The target is a dTTP/UTP pyrophosphatase from Silvanigrellales, or possibly one domain of it.

Target sequence: MKSNNMTKIILASASPRRKQMLLASGIPFTVVVSNIDEVPKENEGGHDYVQRNAREKALAVNKQFKNGEFILSADTIVVTKEDKILEKPLNHDHAKSMLQMLSGNTHLVLSGYSIYQNNNEIITRVIETFVTFRNISNREIEAYIMTGEPFDKAGSYGIQGRAMGFIESVKGSYTNVMGLPLSHVLIDLEKFVGVETFSTLEDF

The binding site spans target strands bearing Leu108, Val126, Glu128, Phe130 and Lys171, a loop containing Lys81 to Asp83, and helix residues including His47 and Asp48. The binder is a nanobody, numbered sequentially along its chain.

Starting binder: DVQLQESGGGLVQAGGSLRLSCAASGSIFDYGSSGWWRQAPGKEREFVARIILASITGLADSVKGRFTISIDSAENTLALQMNRLKPEDTAVYYCFAARGRDYWGQGTQVTVSS

The two are predicted to dock like this:
Amino acid sequence: MKSNNMTKIILASASPRRKQMLLASGIPFTVVVSNIDEVPKENEGGHDYVQRNAREKALAVNKQFKNGEFILSADTIVVTKEDKILEKPLNHDHAKSMLQMLSGNTHLVLSGYSIYQNNNEIITRVIETFVTFRNISNREIEAYIMTGEPFDKAGSYGIQGRAMGFIESVKGSYTNVMGLPLSHVLIDLEKFVGVETFSTLEDF
Amino acid sequence: DVQLQESGGGLVQAGGSLRLSCAASGSIFDYGSSGWWRQAPGKEREFVARIILASITGLADSVKGRFTISIDSAENTLALQMNRLKPEDTAVYYCFAARGRDYWGQGTQVTVSS
């Protein structure tokens, strides 16, 4: 088995949160920004959408590397139980509509992630987490929107921010809600890449 | 590894009913999500219905009021009751379950004649 300092893992994501989560795991890696068209196909459901995006991001980055590097990609969306994808809100009224829809309901956070090497897929998974909101008053929704926090977030909320008081329960991977199902990813990285997690914990 | 097997597909006249069933080779339906997707020729696979944590249901707008999803935990089966079928419901129907990883059935053909 190769040592961690000989294995090249590339995180194909610009997300600071994904970088932070993977850093906390004590795995050496570098970041390369992936650029793909993130547009759902007509009638494409959330599962197939995140799966396709994860694959496309990984392959696009992998094509830039010839030395057996392992590419880790991810994509994360919020979907309703009716499989409607919730985007970032366009404006105040859009954010209000989304939060009213989520209020008192269970929705899904889906992440697709892929591991590629030599332009070939090693693994792709779609991981779901169920998030249940308590009933949220219109006053609370308005107050939350006024913080500005919704406007760069799918589904108009962030789990670690001011919206944490809206969340009644989370079932499944909670890091998935932050953008990377870290437990699932680490199991697969150890299994398919052979890195040892937490091997550099004294550096954190 | 869990295997999913659909049954109950076939040919039916418009306005008729069919009941699809999906049997699992292992316990899968008590946690996570399960459901039915369908694919008509030349189209993307599309969502029909899901049941989350064996209790919370969601249905596509196109089938709301006509289709019902349910789990029989004792039989370890997932069912889709399809009423007032339309020609546009013609598709291959796939059973889906997720618990730690995704599982898909092989599909069953539903054909609705006008």

All structures and binding outcomes here come from computation, and none is measured. Each step edits the current lead, initially the starting binder, and is compared with it.

Step 1 changes leucine 53 to methionine, glycine 58 to tryptophan and glycine 100 to tyrosine. In CDR2, Leu53 rests against target Phe130 and Lys171, while Gly58 grazes target Lys81 and Glu82. Gly100, in CDR3, brushes target Ile127 and His184. The edits are predicted to be very harmful to binding, and no reliable pose emerges. Large rings may not fit where the glycines were, though no edit is isolated.

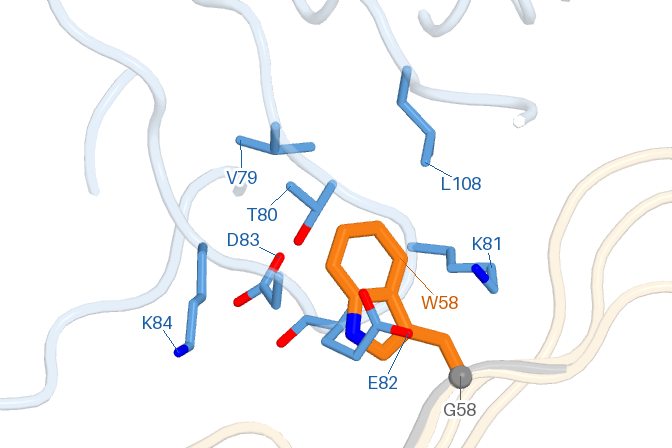
Glycine 58 to tryptophan is overlaid near target Lys81 and Glu82, with the old residue gray, the new one orange and the target blue. In every panel, a dashed line is a polar contact in that particular model; only those that persist from model to model count as bonds in the text.

Step 2 changes glycine 58 to threonine, leucine 59 to aspartate and aspartate 102 to serine. Gly58 and Leu59 lightly touch target Glu82, and Asp102 in CDR3 lies against target His47. In predicted binding, the current lead has a large advantage. The variant's placement is uncertain, but Asp59 might be repelled by the acidic target loop.

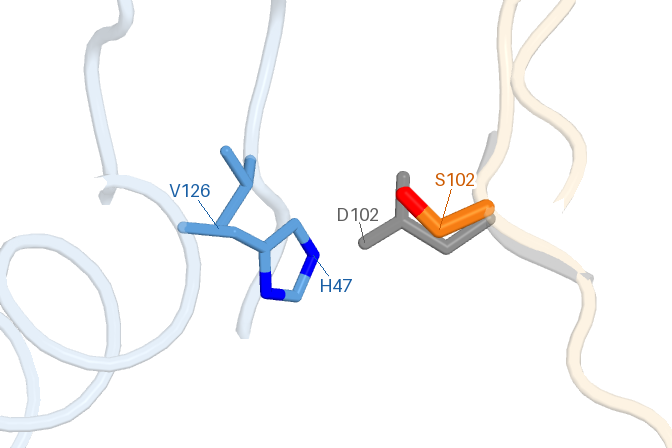
Aspartate 102 to serine is overlaid near target His47 and Val126.

Step 3 changes tyrosine 31 to arginine, serine 33 to leucine and glycine 100 to isoleucine. In CDR1, Tyr31 skims target Lys171 and Gly172, while Ser33 hydrogen-bonds to target Glu128 and contacts Phe130. Gly100 makes only slight contact. The computed verdict is a large loss, without a dependable pose. Leucine cannot replace the serine hydroxyl, which may contribute.

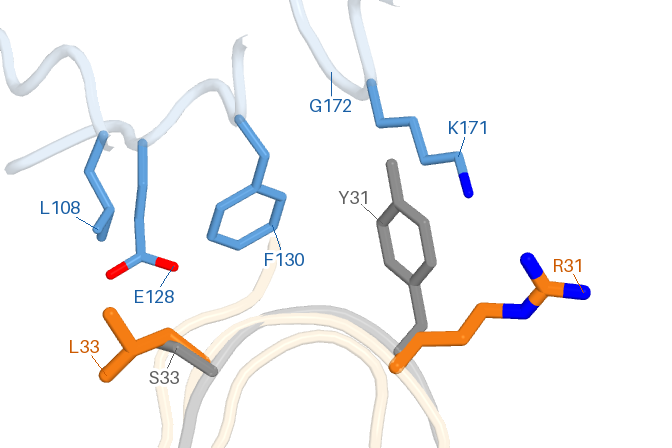
Serine 33 to leucine and tyrosine 31 to arginine are overlaid near target Glu128, Phe130 and Lys171.

Step 4 changes only tyrosine 31 to histidine, at the fringe of target Lys171 and Gly172. This is predicted to harm binding severely, and the complex cannot be modelled with confidence. Such marginal contacts do not explain the result.

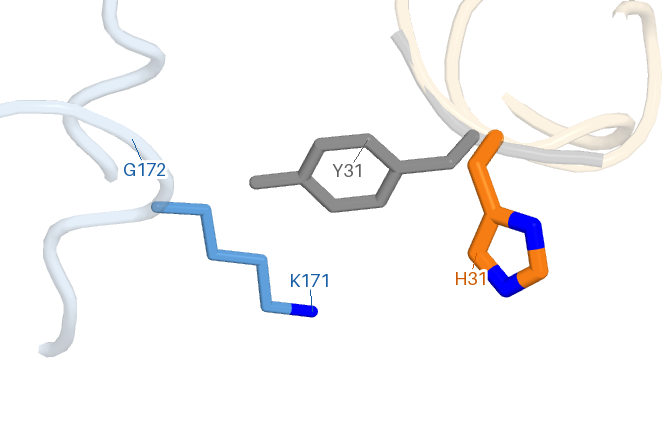
Tyrosine 31 to histidine is overlaid near target Lys171 and Gly172.

Step 5 changes serine 33 to glycine, phenylalanine 96 to threonine and glycine 100 to valine. Ser33 bonds to target Glu128, Phe96 in CDR3 leans on target His47, and Gly100 is near target Ile127. The modelled advantage goes heavily to the current lead. The variant has no settled pose, perhaps because it gives up both a hydrogen bond and an aromatic contact.

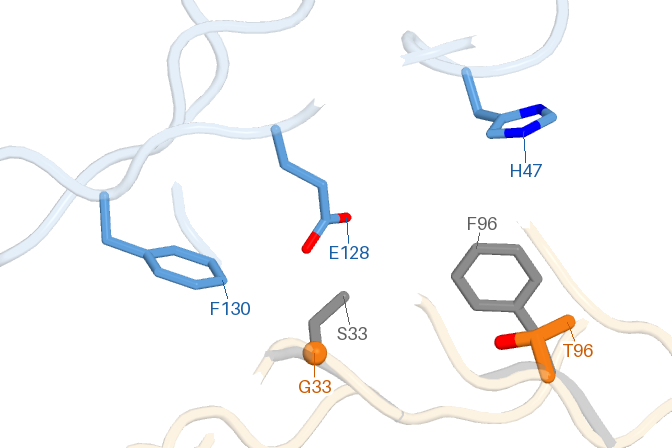
Serine 33 to glycine and phenylalanine 96 to threonine are overlaid near target His47, Glu128 and Phe130.

Step 6 changes glycine 32 to phenylalanine, serine 33 to tryptophan and glycine 58 to glutamate. Gly32 grazes target Glu128 and Phe130, which Ser33 engages directly, and Gly58 borders target Glu82. The predicted verdict is a heavy loss, with no trustworthy pose. Two adjacent rings may crowd the strand, and Glu58 could meet a like charge.

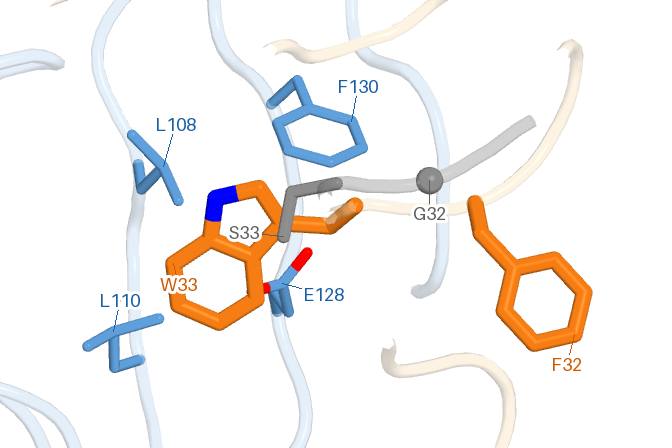
Serine 33 to tryptophan and glycine 32 to phenylalanine are overlaid near target Leu108, Glu128 and Phe130.

Step 7 changes tyrosine 31 to serine, arginine 50 to serine and aspartate 102 to serine. Tyr31 is peripheral, and Asp102 contacts target His47. Arg50, in CDR2, forms a salt bridge with target Asp83, hydrogen-bonds to the Lys81 backbone and touches Leu108. The set is predicted to be very damaging to binding, and its pose is unresolved. Removing arginine's charge and reach is a plausible cause.

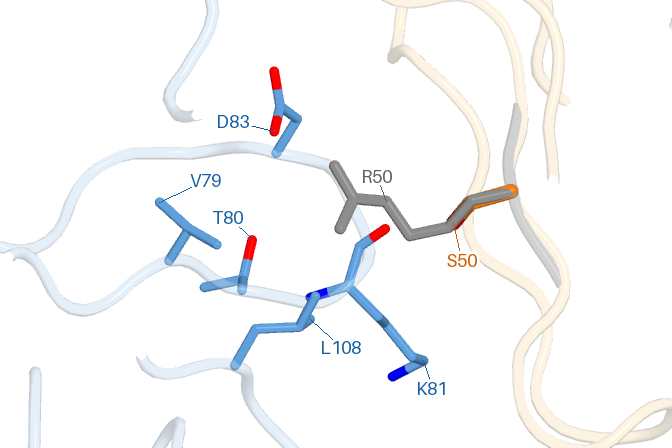
Arginine 50 to serine is overlaid near target Lys81, Asp83 and Leu108.

Step 8 changes glycine 32 to isoleucine, alanine 98 to histidine and glycine 100 to leucine. Ala98 in CDR3 sits against target Glu128, while both glycines only brush the target. Computed binding strongly favors the current lead. No credible pose results, possibly because all three edits add bulk near the same strand.

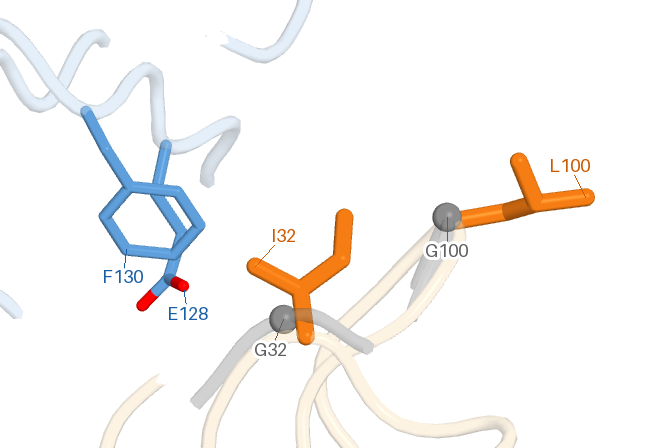
Glycine 100 to leucine and glycine 32 to isoleucine are overlaid near target Glu128 and Phe130.

Step 9 changes aspartate 102 to serine alone, at the contact with target His47. The predicted verdict is a large gain, and this variant becomes the current lead. Ser102 hydrogen-bonds to target Gln51, although the salt bridge from binder Arg45 to target Asp48 is lost. A small neutral hydroxyl may suit this spot better than a carboxylate, letting CDR3 settle against the strand. The losses in steps 2 and 7 therefore probably arise from the accompanying edits.

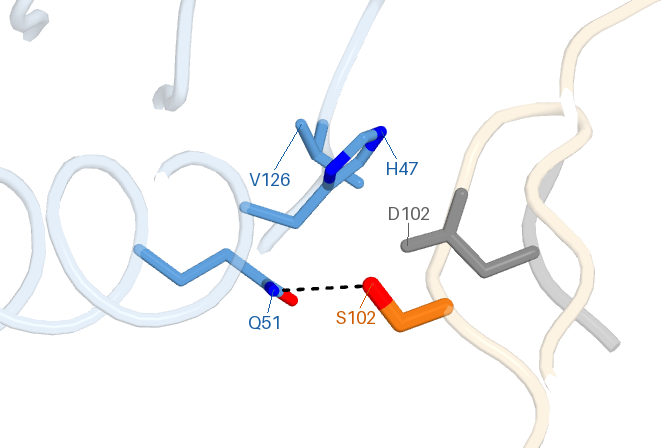
Aspartate 102 to serine is shown with target His47, Gln51 and Val126.

Step 10 changes serine 33 to glutamate, isoleucine 52 to leucine and glycine 100 to leucine. Ser33 now bonds to target Glu128 through both backbone and side chain. Ile52 in CDR2 nestles against target Leu108 and Phe130, and Gly100 pairs backbones with target Val126. The edits are expected to harm binding greatly, and the pose is indeterminate. Repulsion between binder Glu33 and target Glu128 is one candidate cause.

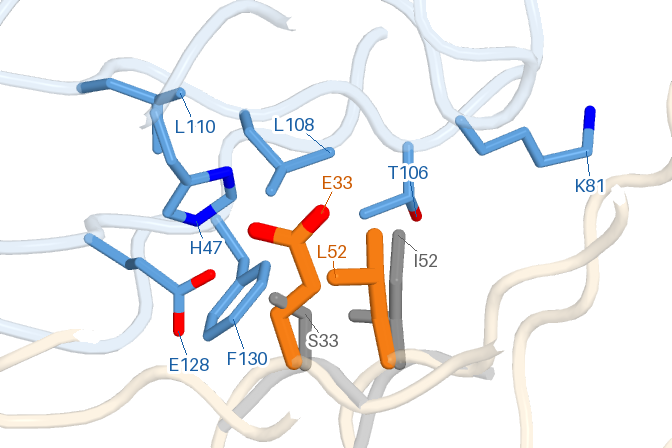
Isoleucine 52 to leucine and serine 33 to glutamate are overlaid near target Leu108, Glu128 and Phe130.

Step 11 changes just isoleucine 52 to threonine, at the contact with target Leu108 and Phe130. The current lead holds a large predicted advantage, and the variant cannot be placed reliably. Threonine keeps the branching but is smaller and polar, so it likely covers this hydrophobic patch poorly.

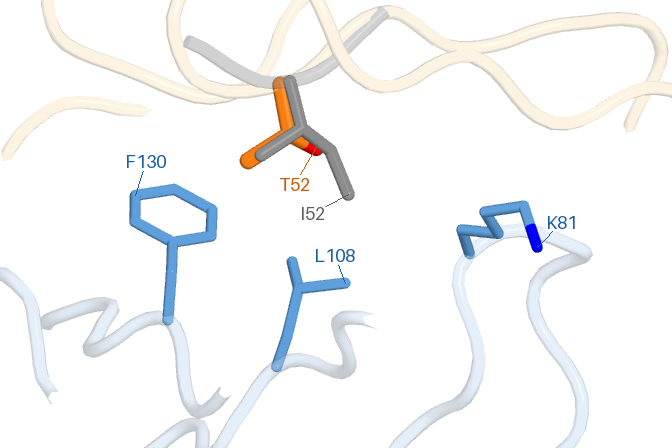
Isoleucine 52 to threonine is overlaid near target Lys81, Leu108 and Phe130.

Step 12 changes serine 33 to alanine, leucine 53 to lysine and arginine 101 to lysine. Ser33 bonds to target Glu128, Leu53 covers target Phe130 and Lys171, and Arg101 in CDR3 skims target Thr124 and Val126. The modelled verdict is a large loss. Ala33 keeps target Phe130 but loses both hydrogen bonds, Lys53 touches only target Lys171, and Lys101 has no persistent contact. The missing bonds, reduced packing and neighboring positive charges may all contribute.

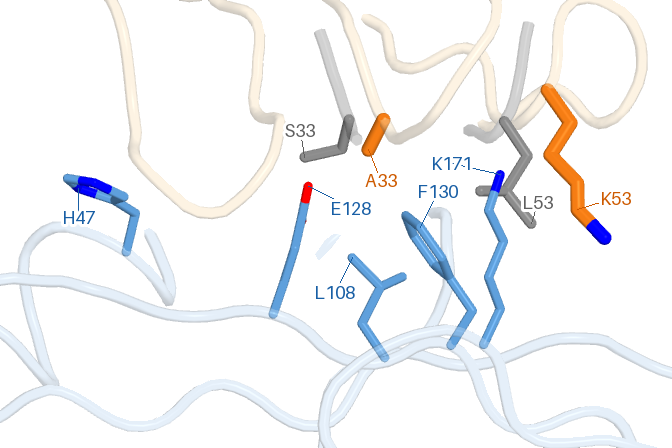
Serine 33 to alanine and leucine 53 to lysine are shown with target Glu128, Phe130 and Lys171.

Step 13 changes leucine 59 to isoleucine, where the binder grazes target Glu82. For predicted binding the edit is essentially inconsequential, and it is not kept. Ile59 makes the same faint contact, so the similar side chains seem interchangeable here.

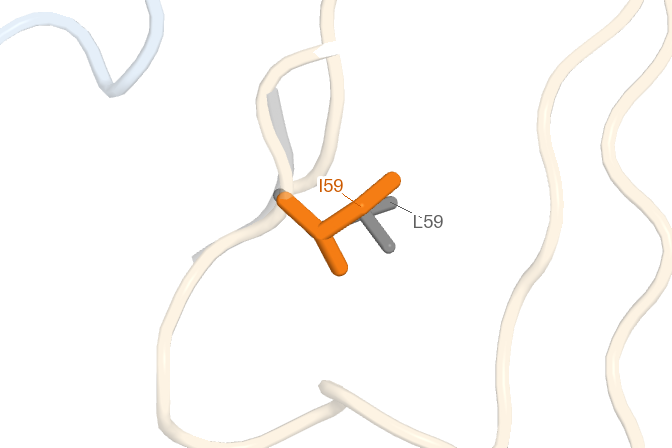
Leucine 59 to isoleucine is shown, with no target residue close enough to draw.

Step 14 changes serine 33 to leucine, leucine 53 to valine and glycine 58 to alanine. Ser33 bonds to target Glu128, both it and Leu53 contact target Phe130, and Gly58 borders the target's Lys81 loop. The computed advantage lies firmly with the current lead. No convincing pose appears, perhaps because the hydroxyl is gone and valine has less reach.

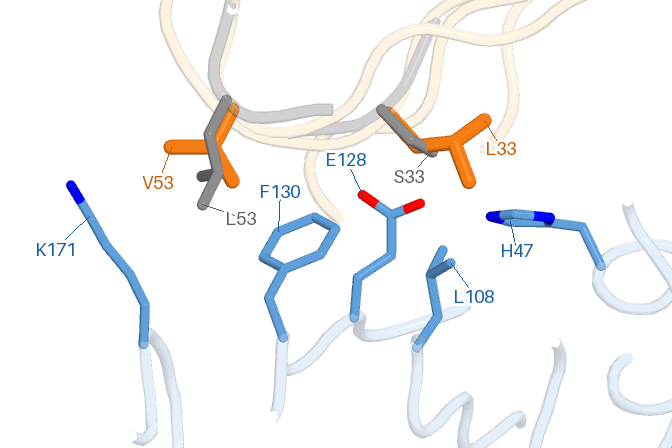
Serine 33 to leucine and leucine 53 to valine are overlaid near target Glu128, Phe130 and Lys171.

Step 15 changes glycine 32 to valine, at a light contact with target Glu128 and Phe130. The predicted verdict is a large loss. Val32 meets target Phe130 and Lys171, and binder Glu44 gains a salt bridge to target Lys41 while nearing the target's own Glu44. However, binder Ser33 loses its backbone bond to target Glu128, Leu53 leaves target Phe130, and Arg50 stops packing against target Asp83. Added bulk appears to displace more useful contacts, consistent with steps 6 and 8.

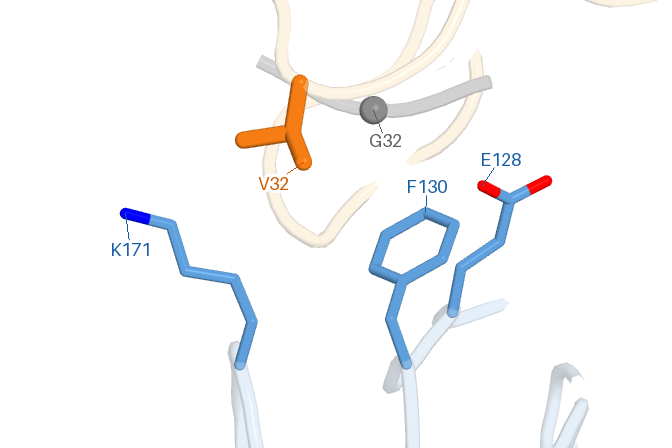
Glycine 32 to valine is shown with target Glu128, Phe130 and Lys171.

Step 16 changes threonine 57 to glutamate, glycine 58 to tryptophan and alanine 98 to arginine. Thr57 and Gly58 in CDR2 brush target Lys81, while Ala98 lightly touches target His47 and Glu128. The edits are predicted to be very harmful to binding, leaving the pose uncertain. The new charges could complement target Lys81 and Glu128, but the larger side chains may lack room.

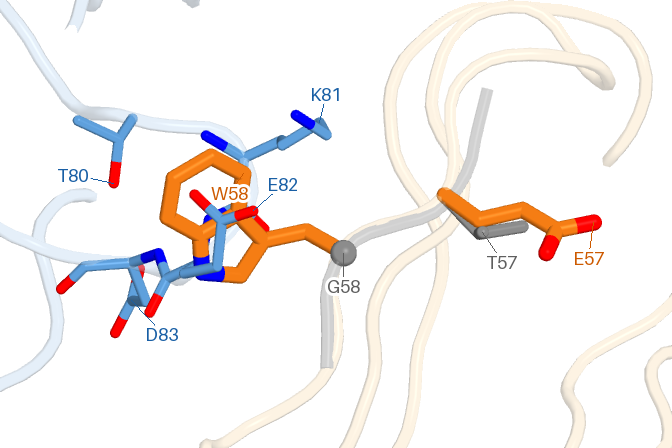
Glycine 58 to tryptophan and threonine 57 to glutamate are overlaid near target Lys81 and Glu82.

Step 17 changes tyrosine 31 to lysine, serine 34 to valine and arginine 101 to isoleucine. Tyr31 now grazes target Phe130, Ser34 in CDR1 has no lasting contact, and Arg101 skims target Thr124 and Val126. The predicted advantage goes to the variant, which becomes the current lead. Ile101 packs against target Arg125, Ile127 and His184, while Lys31 and Val34 make no steady contact. Binder Trp37 gains target His47, and binder Glu44 reaches target Lys41 and Glu44. Three backbone-involving hydrogen bonds disappear, from binder Ser33, Arg50 and Gly100 to target Glu128, Thr80 and Val126 respectively. Nonpolar packing at position 101 is a plausible source of the gain, but it is not tested alone.

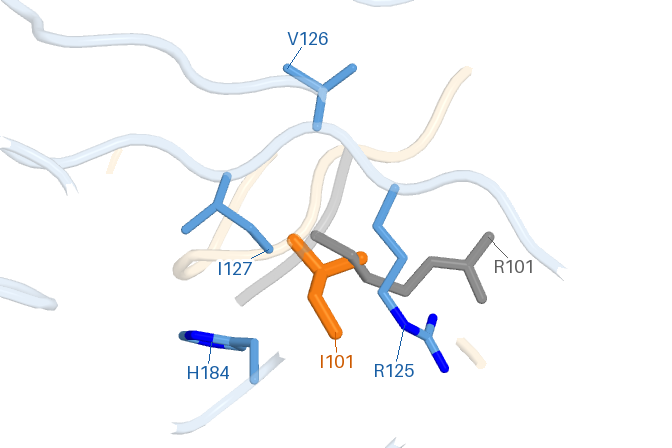
Arginine 101 to isoleucine is overlaid near target Arg125, Ile127 and His184.

This design is the best overall, with a confidently modelled interface and predicted binding far better than at the start. It carries Lys31, Val34, Ile101 and Ser102.

Final binder: DVQLQESGGGLVQAGGSLRLSCAASGSIFDKGSVGWWRQAPGKEREFVARIILASITGLADSVKGRFTISIDSAENTLALQMNRLKPEDTAVYYCFAARGISYWGQGTQVTVSS

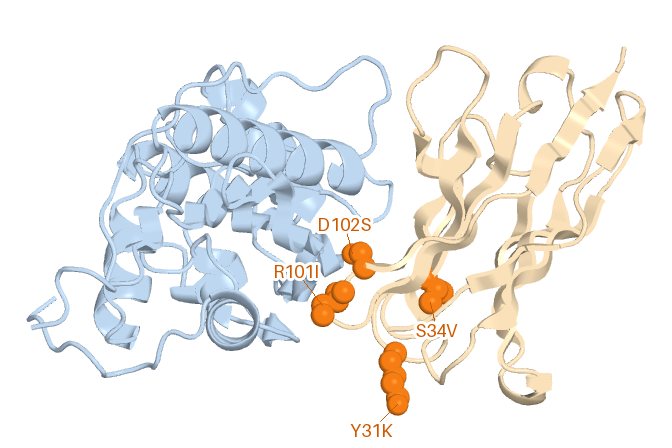
The final complex shows the target in pale blue, the binder in pale orange and the changed side chains as orange spheres.

The predictions favor a binder that covers target Leu108 and Phe130 with aliphatic side chains, Ile52 and Leu53, and offers target Glu128 a small hydrogen-bond donor, Ser33. Binder Arg50 and Arg45 complement target Asp83 and Asp48, while Phe96, Trp37 and Trp104 surround target His47. In CDR3, the favored design has nonpolar Ile101 beside target Ile127, and its small, neutral Gly100 and Ser102 pair backbones with target Glu128 and Val126.

Single edits support serine over aspartate at binder position 102 and argue against threonine at 52, valine at 32 and histidine at 31. Combined edits suggest, less firmly, keeping Ser33 and Arg50 and avoiding bulk at 58, 98 and 100, where a light contact need not mean spare room.